# Tuning a nanobody against a ferredoxin domain protein

The target was a (2Fe-2S) ferredoxin domain-containing protein from Bacteroidota.

Target sequence: MAKDLSIVQRIAFVCNGDSCLKRGSADTTTHLRAAIVAAGAKPHLHTVRTQCTDQCPHGPVVFIHPEGTWYQRLTADKAEALVISHLLAGEPLADSILHQG

Starting nanobody, numbered sequentially rather than by an antibody scheme: EVQLVESGGGVVQPGGSLRLSCAASGFTLSDYVMYWYRQAAGIERELIAAILINGRTFYVDSVKGRFTISRDNSENTMYLQMNSLRAEDTGLYYCARLNVPYGSKSPPPPPGLSWGQGTLVTVSS

Here is the predicted structure of the unmutated complex.
Amino acid sequence: MAKDLSIVQRIAFVCNGDSCLKRGSADTTTHLRAAIVAAGAKPHLHTVRTQCTDQCPHGPVVFIHPEGTWYQRLTADKAEALVISHLLAGEPLADSILHQG
Amino acid sequence: EVQLVESGGGVVQPGGSLRLSCAASGFTLSDYVMYWYRQAAGIERELIAAILINGRTFYVDSVKGRFTISRDNSENTMYLQMNSLRAEDTGLYYCARLNVPYGSKSPPPPPGLSWGQGTLVTVSS
């Protein structure tokens, strides 16, 4: 069943280009999804795996819609913090920002 | 009407302990993600701890191991146990509720948090 986009509040796009995968982005995705489930927020928070984002030297790269925040070096150990702070409460992880659009 | 009322703040020496309370009314506390924030003078509020609907807890690195968030659902109250307090822990402490009711398949309410009025913690030698 397709996700109901009308109730999604934020989307995390996780780079799965080869370099990001080698730097651990698959583990980042797994940890993000686990934290979203643990928060009971699965209907409202969406994760999408992308192909290369042309930012893979900074990997793992994660982009957040709608704020336009690009994260660098978003390893699995930072995934829970990303969910709790940014995805739920709207407060970016300032130290991990690559670019703010 | 949603209300959050913090209490338990005070003056304490470094190394001391305090327990903050957040009494909730107008909603069932365990149906929502709940947060503790703090605000030092001259800076923006910062998230320090959260308790999720299933009871899982989260802490930022600066308080991990020293602070413990908990809740008593029969009293509709959340707590923050603060041990090994430091001068940098001084600030106004707020509890907050994530406005999105968990588990709903309805369109969400406007995003954001509902806030209490805060309780002051001063750590000074």
């Amino acid at each position: 069943m397709a996700k109901d986009l009308s109730i999604v509040q934020r989307i995390a796009f996780v780079c799965n280009g080869d370099s990001c995968l080698k730097r651990g982005s698959a583990d980042t995705t797994t940890h993000l999804r686990a934290a979203i489930v643990a928060a009971g927020a699965k209907p409202h928070l969406h994760t999408v795996r992308t192909q290369c984002t042309d930012q893979c030297p900074h990997g793992p790269v994660v982009f957040i819609h709608p704020e336009g925040t690009w994260y660098q070096r978003l390893t699995a150990d930072k995934a829970e913090a990303l969910v709790i702070s940014h995805l739920l409460a709207g407060e970016p992880l300032a130290d991990s920002i690559l670019h703010q659009g | 009407e949603v209300q959050l009322v913090e209490s338990g703040g005070g003056v304490v020496q470094p190394g001391g302990s305090l327990r903050l309370s957040c009494a909730a009314s107008g909603f069932t506390l365990s149906d929502y993600v709940m947060y503790w924030y703090r605000q030092a003078a001259g800076i923006e509020r910062e998230l320090i701890a959260a308790i999720l609907i299933n009871g899982r807890t989260f802490y930022v690195d600066s308080v991990k191991g020293r602070f413990t968030i908990s809740r008593d659902n029969s009293e509709n109250t959340m707590y923050l146990q603060m041990n090994s307090l430091r001068a940098e822990d001084t600030g106004l402490y707020y509890c907050a509720r994530l406005n999105v009711p968990y588990g709903s398949k309805s369109p969400p309410p406007p995003p954001g948090l509902s806030w209490g009025q805060g309780t002051l913690v001063t750590v000074s030698s």

All structures and binding effects here were computed, and none was tested by experiment.

## Trial 1: Y35D/N54D/L98I/S104Y

Y35D/N54D/L98I/S104Y versus the starting design, the first incumbent: far weaker predicted binding. Binder Tyr35 had hydrogen-bonded to the backbone of target Ile84 and rested against Ala89, while binder Leu98 met target Leu88. Binder Asn54 and Ser104 had hydrogen-bonded to target Ala38 and His44, respectively. The variant could not be placed reliably. Putting charged aspartates against a largely nonpolar surface was plausibly costly, although no swap was isolated.

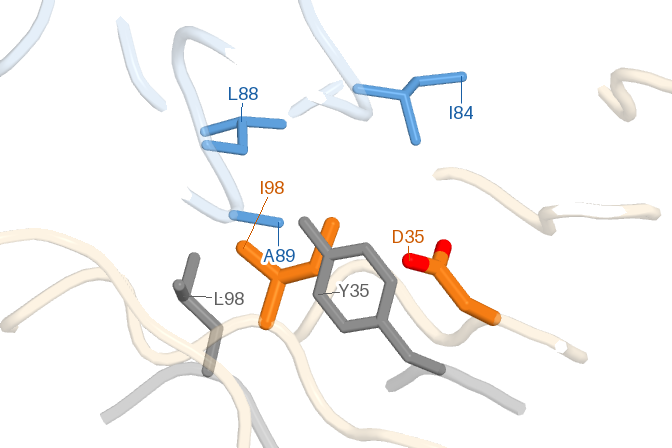
L98I and Y35D, with old side chains in gray, new ones in orange, and target Ile84, Leu88 and Ala89 in blue. The close-ups each come from a single predicted structure, whose polar contacts are dashed; some don't hold up in repeat predictions, and the text doesn't count them.

## Trial 2: I53V/F58L

Predicted binding by the I53V/F58L variant trailed that of the incumbent. In the binder's CDR2 loop, Ile53 had only grazed target Ala39, whereas Phe58 had covered Glu80, Ala81 and Ile84 on a target helix. The new binding geometry was uncertain. Loss of the ring was the likelier cause, since leucine offers less surface to lay across a helix.

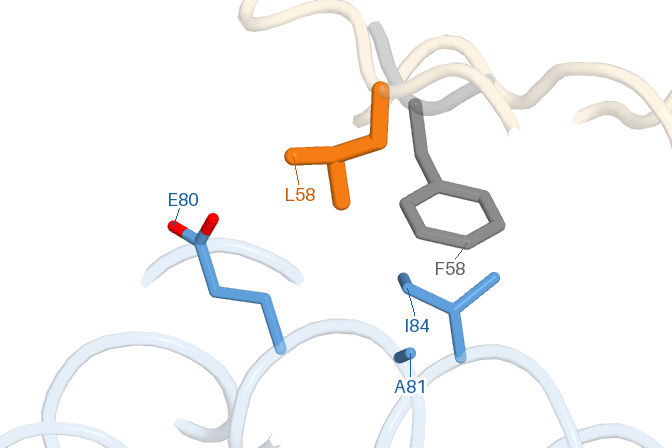
F58L beside target Glu80, Ala81 and Ile84.

## Trial 3: L98F/G103N

L98F/G103N appeared inconsequential for predicted binding and was not kept. Binder Phe98 met target Leu88 just as leucine had, and binder Asn103 turned a faint contact with target Gly40 into packing and a backbone hydrogen bond. Binder Val33 and Lys105 also gained packing, while Asn54 lost its bond to target Ala38. The added contacts brought no evident benefit.

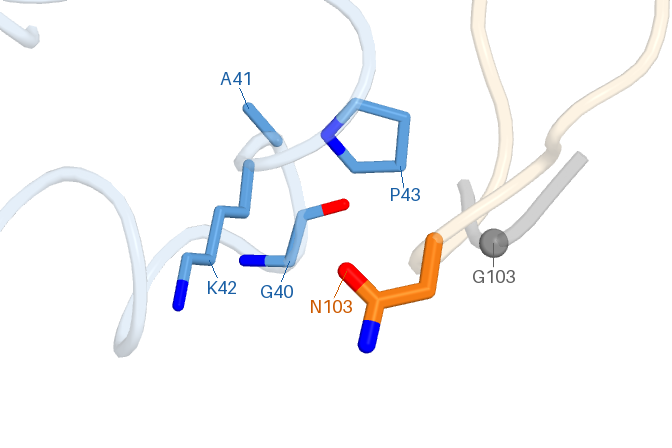
G103N near target Gly40, Ala41, Lys42 and Pro43.

## Trial 4: P101S/L113M

For P101S/L113M, the consequence was improved predicted binding, and this variant became the incumbent. In the binder's CDR3, Met113 settled against target Ala89, which leucine had hardly reached, while Ser101 gave up proline's slight contact with target His44. Methionine's longer, flexible side chain may have suited this nonpolar patch, but the swaps were not separated.

Elsewhere, the backbone of binder Pro109 gained a hydrogen bond to target Gln9. Binder Leu47 left target Ser85, and binder Asn54 lost its side-chain bond to target Ala38.

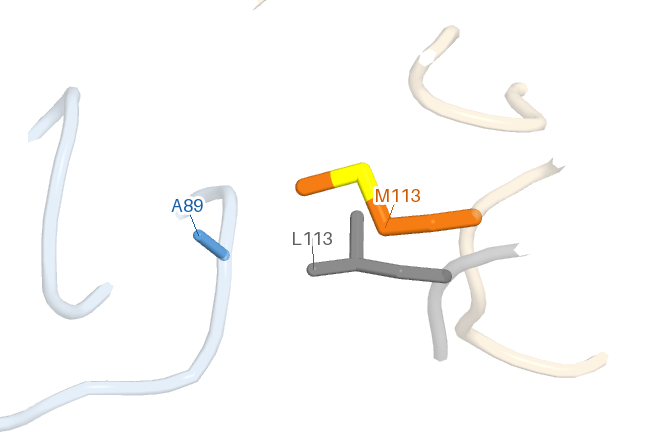
L113M beside target Ala89.

## Trial 5: P109K

With P109K in place, the binder matched the incumbent in predicted binding, so proline stayed. The backbone of binder Pro109 had hydrogen-bonded to target Gln9, which Lys109 merely brushed. That bond was apparently dispensable, or its loss was offset in a way the contacts did not show.

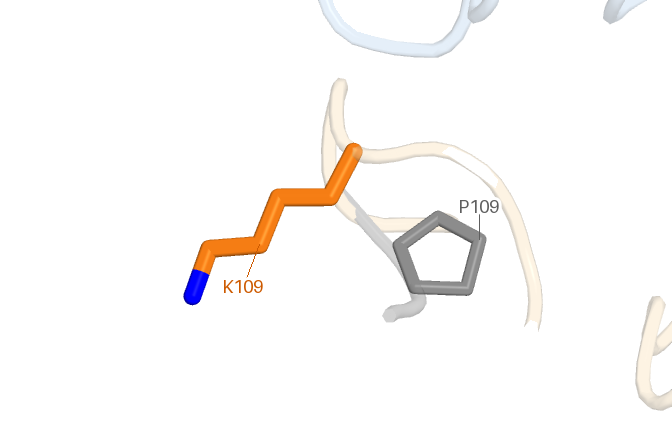
P109K, with the old binder laid onto the new pose.

## Trial 6: F58K/Y102S/S106I/P111L

It seemed that F58K/Y102S/S106I/P111L left predicted affinity far lower, and no dependable complex emerged. The binder lost the Phe58 ring from target Glu80, Ala81 and Ile84, and the Tyr102 ring from target Gly40. Binder Ser106 and Pro111 had made only marginal contacts, so the aromatic losses were the likelier explanation. Any attraction between the new lysine and target Glu80 did not rescue the variant.

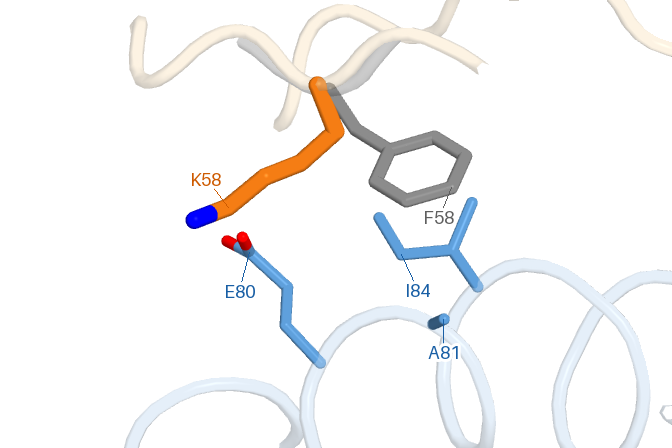
F58K laid onto the earlier pose, near target Glu80, Ala81 and Ile84.

## Trial 7: V33W/Y35N/I53L/F58N

V33W/Y35N/I53L/F58N versus the incumbent: far weaker computed binding. Binder Tyr35 and Phe58 had both leaned on target Ile84, with binder Val33 against target Leu88 and binder Ile53 against target Ala39. The variant's contacts could not be trusted. Small, polar asparagines probably could not replace the rings, and tryptophan may have crowded the space that valine occupied.

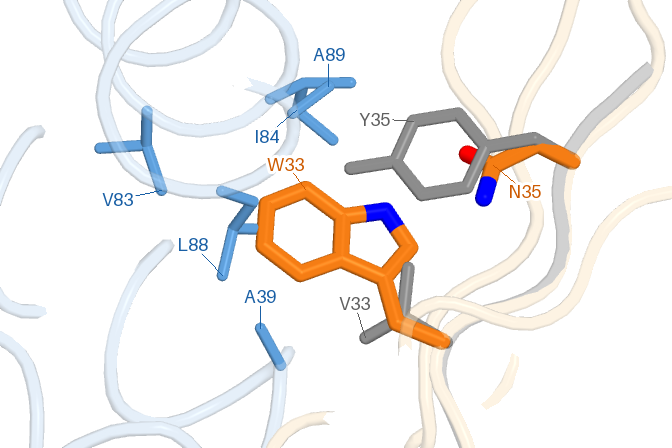
V33W and Y35N laid onto the earlier pose, near target Ala39, Val83, Ile84, Leu88 and Ala89.

## Trial 8: S104Y/S106P

Modeled binding by the S104Y/S106P variant resembled that of the incumbent, which was retained. Binder position 104 made no lasting target contact as either serine or tyrosine, and Pro106 lost serine's light touch on target Ile7. This stretch of CDR3 seemed too loosely engaged for extra bulk or stiffness to matter.

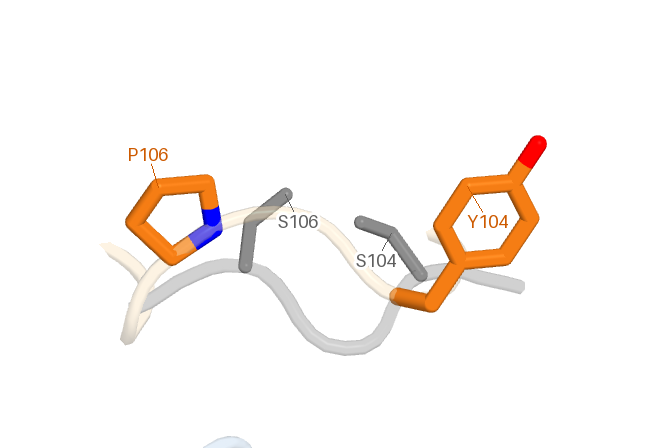
S106P and S104Y on the binder.

## Trial 9: I53F

I53F appeared neutral for predicted binding and was not adopted. Binder Ile53 had rested on target Ala39, but Phe53 met target Ala81, with the nanobody docked differently. Similar outcomes can conceal different poses, so this was no evidence that a ring fitted the original site.

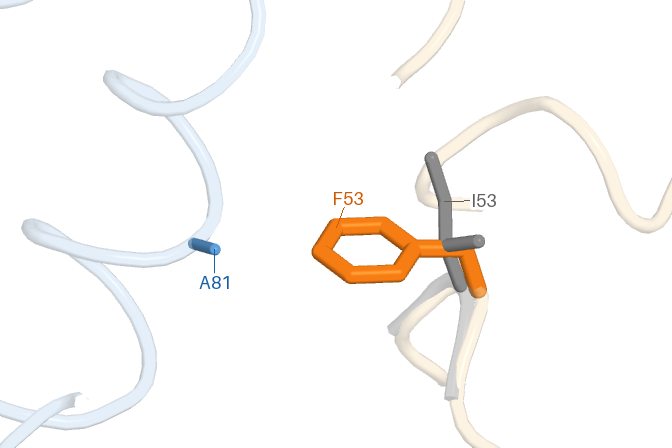
I53F near target Ala81, with the old binder laid onto the new pose.

## Trial 10: I53M/N54Y/S101H/P111L

The consequence of I53M/N54Y/S101H/P111L was worse predicted binding. Binder Asn54 had packed against target Ala38 and shared a backbone hydrogen bond with it, whereas Tyr54 scarcely reached it. Binder Met53 kept the contact with target Ala39, and binder His101 remained unengaged.

There were gains too: binder Leu111 hydrogen-bonded through its backbone to target Gln9 and lay against Gln9 and His44, and binder Leu47 returned to target Ser85. Loosening CDR2 may have outweighed them.

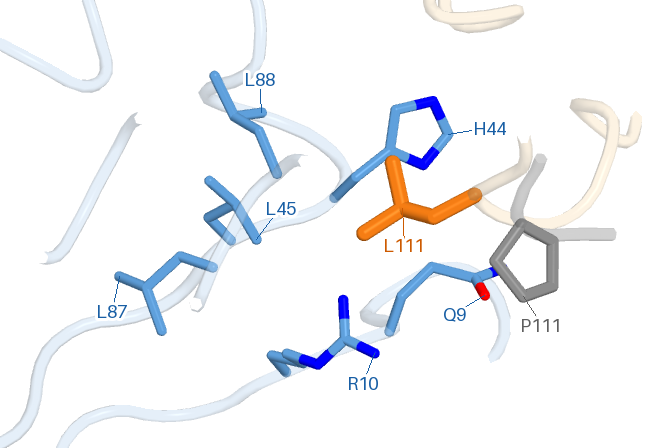
P111L among target Gln9, Arg10, His44, Leu45, Leu87 and Leu88.

## Trial 11: Y35A

With Y35A in place, the binder fell far below the incumbent in predicted binding and had no well-defined placement. This swap isolated binder Tyr35, in CDR1. Its ring had lain against target Ile84 and Ala89 while its hydroxyl bonded to the Ile84 backbone. Alanine's methyl group can neither reach as far nor make that bond, suggesting that the tyrosine was an anchor.

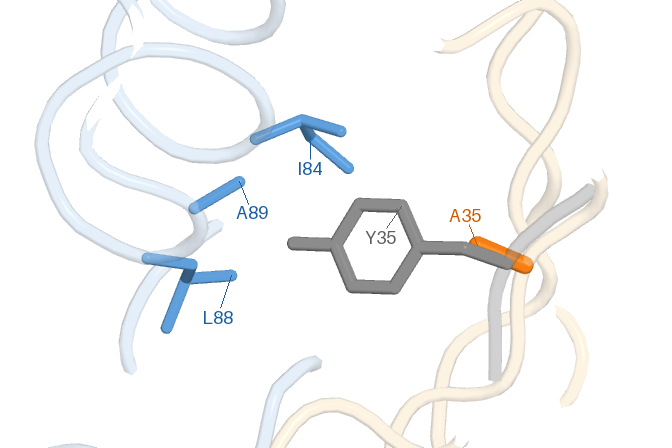
Y35A laid onto the earlier pose, near target Ile84, Leu88 and Ala89.

## Trial 12: Y35I/S104L

Y35I/S104L seemed to leave computed affinity much lower, with the docking unresolved. Binder Ser104 had held no stable contact, which pointed toward the loss of Tyr35. Isoleucine is nonpolar but lacks both the flat ring and the hydroxyl that reached target Ile84, so hydrophobicity alone was probably insufficient.

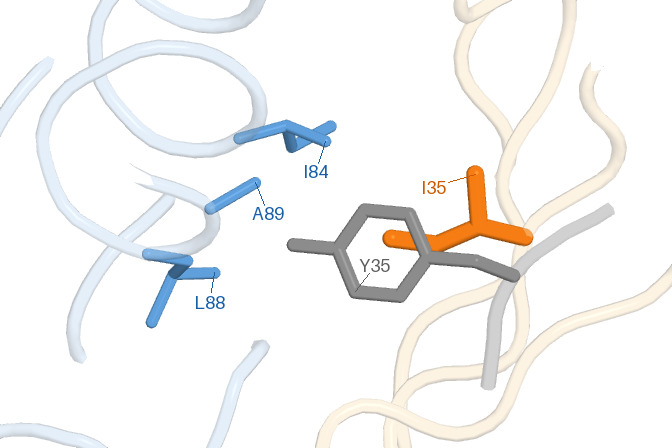
Y35I beside target Ile84, Leu88 and Ala89.

## Trial 13: L52F

L52F versus the incumbent: far weaker predicted binding. Binder Leu52 had nestled among target Ala38, Ala39 and Ile84, bridging two helices. Phenylalanine preserved the nonpolar character, yet yielded no credible pose. The simplest inference was that this site could not accommodate a larger, rigid ring.

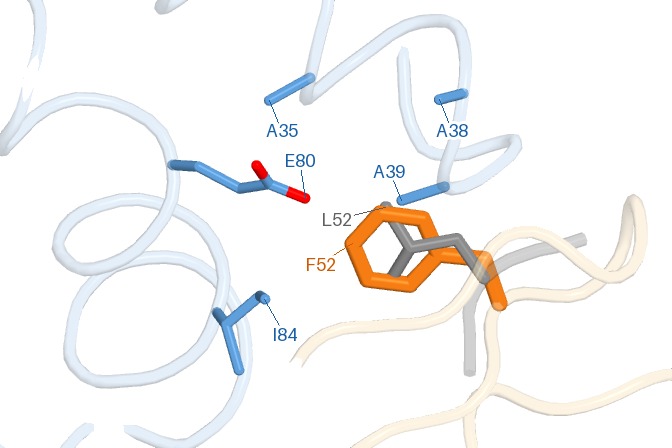
L52F among target Ala35, Ala38, Ala39, Glu80 and Ile84.

## Trial 14: Y35L/L52F/Y102T/P109V

Predicted binding by the Y35L/L52F/Y102T/P109V variant lagged far behind that of the incumbent, and its interface was undefined. L52F had been damaging alone, and here the binder also lost Tyr35, its other key partner for target Ile84 besides Phe58. Those changes could have masked any effect of replacing binder Tyr102, against target Gly40, or binder Pro109, bonded to target Gln9.

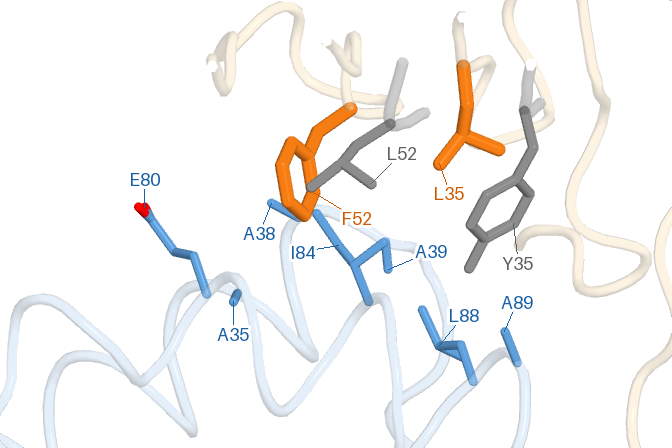
L52F and Y35L near target Ala35, Ala38, Ala39, Glu80, Ile84, Leu88 and Ala89.

## Trial 15: V33F/Y35R/P108H/P109L

V33F/Y35R/P108H/P109L appeared severely detrimental to modeled binding and gave no reliable complex. Binder Val33 and Tyr35 had covered the target's nonpolar Ile84, Leu88 and Ala89, an unpromising setting for arginine's charge. Binder Pro108 and Pro109 had met target Ile7 and Gln9. Losing Tyr35 could have sufficed to explain the result.

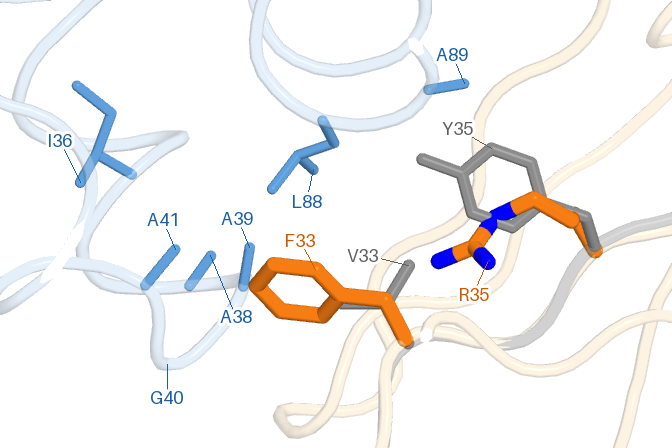
Y35R and V33F laid onto the earlier pose, near target Ile36, Ala38, Ala39, Gly40, Ala41, Leu88 and Ala89.

## Trial 16: S104Y/S106P/P107L/P109K

For S104Y/S106P/P107L/P109K, predicted binding improved, making this the new incumbent. Binder Pro107 had skimmed target Ile7, whereas Leu107 pressed against target His44. Binder Pro106 now rested on target Ile7, with Tyr104 just touching it, and binder Pro108 exchanged its Ile7 contact for a backbone hydrogen bond to target Gln9. Binder Lys109 bonded to the backbone of target Val8, replacing proline's bond to Gln9.

S104Y/S106P and P109K had each been neutral earlier. Removing the rigid Pro107 may have let the loop rearrange and put them to use, but P107L was never tried alone.

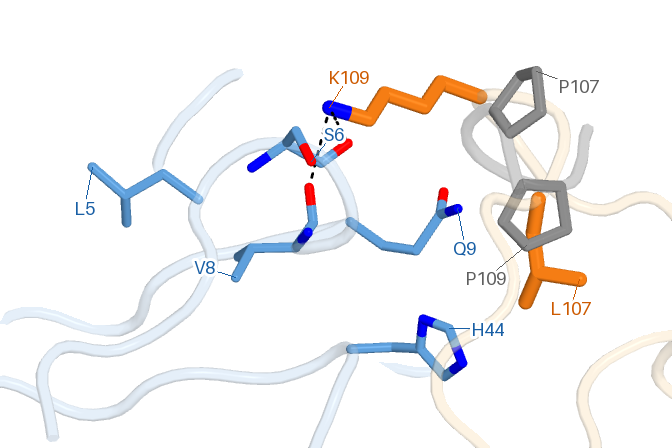
P109K and P107L near target Leu5, Ser6, Val8, Gln9 and His44, with the old binder laid onto the new pose.

## Trial 17: G103S

With G103S in place, the binder outperformed the incumbent in predicted binding and replaced it. Binder Gly103 had only brushed target Pro43 and His44, whereas Ser103 hydrogen-bonded to His44 through its backbone. Serine is less flexible than glycine and may have steadied the rearranged loop. The gain came despite a lost hydrogen bond between binder framework residue Tyr37 and target Glu91.

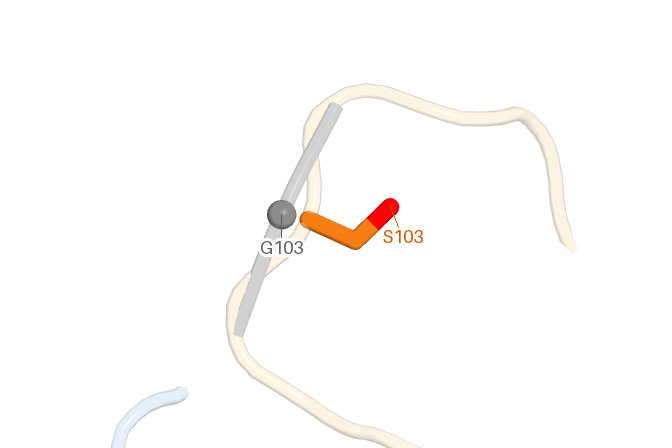
G103S on the binder.

## Trial 18: L98A/K105P/K109P/M113L

It seemed that L98A/K105P/K109P/M113L left predicted affinity lower. Binder Ala98 hardly reached target Leu88, Pro105 lost lysine's faint contacts, and Leu113 still met target Ala89. Binder Pro109 traded the bond to target Val8 for contacts with Gln9 and His44.

Elsewhere, binder Tyr35, Ser103 and Tyr104 lost interactions with target Ala89, His44 and Ile7, respectively, though binder Val33 and Tyr37 gained contacts. A gap at position 98 and a proline-distorted CDR3 were both plausible causes.

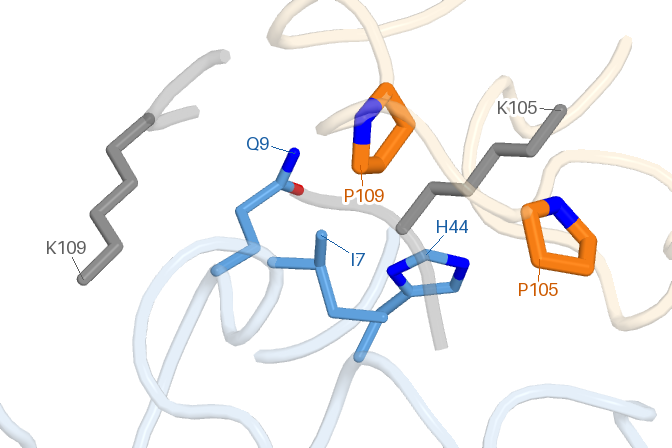
K109P and K105P near target Ile7, Gln9 and His44, with the old binder laid onto the new pose.

## Trial 19: V100T/S101D/Y102K/L107P

V100T/S101D/Y102K/L107P versus the incumbent: far weaker predicted binding. Binder Thr100 kept valine's contact with target His44, and Asp101 stayed peripheral. However, binder Lys102 lost tyrosine's packing against target Gly40 and Pro43, and binder Pro107 let go of target His44. Hydrogen bonds from binder Pro108 and Lys109 to target Gln9 and Val8 also vanished, suggesting that the disruption spread along CDR3.

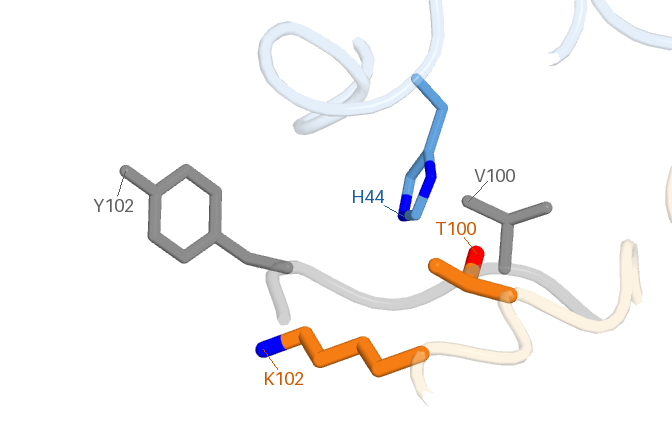
Y102K and V100T near target His44, with the old binder laid onto the new pose.

## The final design

The best design came from trial 17 and carried P101S/G103S/S104Y/S106P/P107L/P109K/L113M, all in CDR3. It was predicted to bind far better than the start, with a confidently modeled interface.

Final sequence: EVQLVESGGGVVQPGGSLRLSCAASGFTLSDYVMYWYRQAAGIERELIAAILINGRTFYVDSVKGRFTISRDNSENTMYLQMNSLRAEDTGLYYCARLNVSYSYKPLPKPPGMSWGQGTLVTVSS

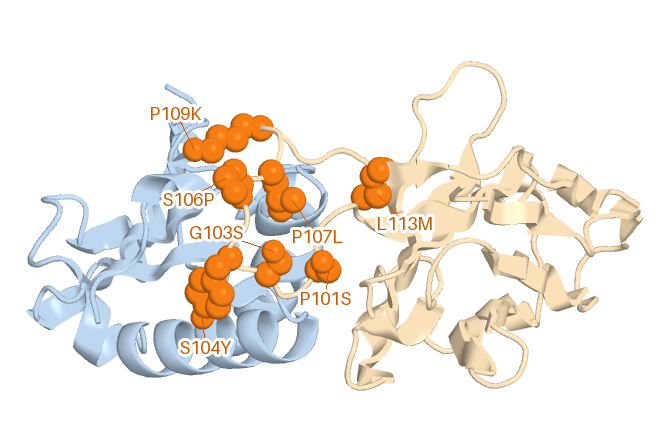
The final complex, with the target in pale blue, the binder in pale orange and side chains that differ from the start as orange spheres.

## What this target wants from a binder

The predictions favored a closely fitted, largely nonpolar core against the target helices bearing Ala38, Ala39, Ile84, Leu88 and Ala89. Single swaps gave the clearest support for binder Tyr35, with its ring and hydroxyl, and Leu52, with its moderate size. Combined swaps suggested keeping an aromatic at binder position 58, a compact residue at 54 and a substantial hydrophobic side chain at 98. The salt bridge from binder Arg56 to target Glu80 was never probed.

In CDR3, the predictions favored a loop following target Ile7 to Gln9 and Gly40 to His44. The binder's aromatic Tyr102 and Tyr104 and nonpolar Val100, Pro106 and Leu107 supplied packing, while Ser103, Pro108 and Lys109 supplied hydrogen bonds. Binder Met113 reached target Ala89.

The predictions argued against replacing binder Tyr35 or putting a ring at 52 and, less directly, against stripping the rings from 58 and 102 or restoring proline at 107.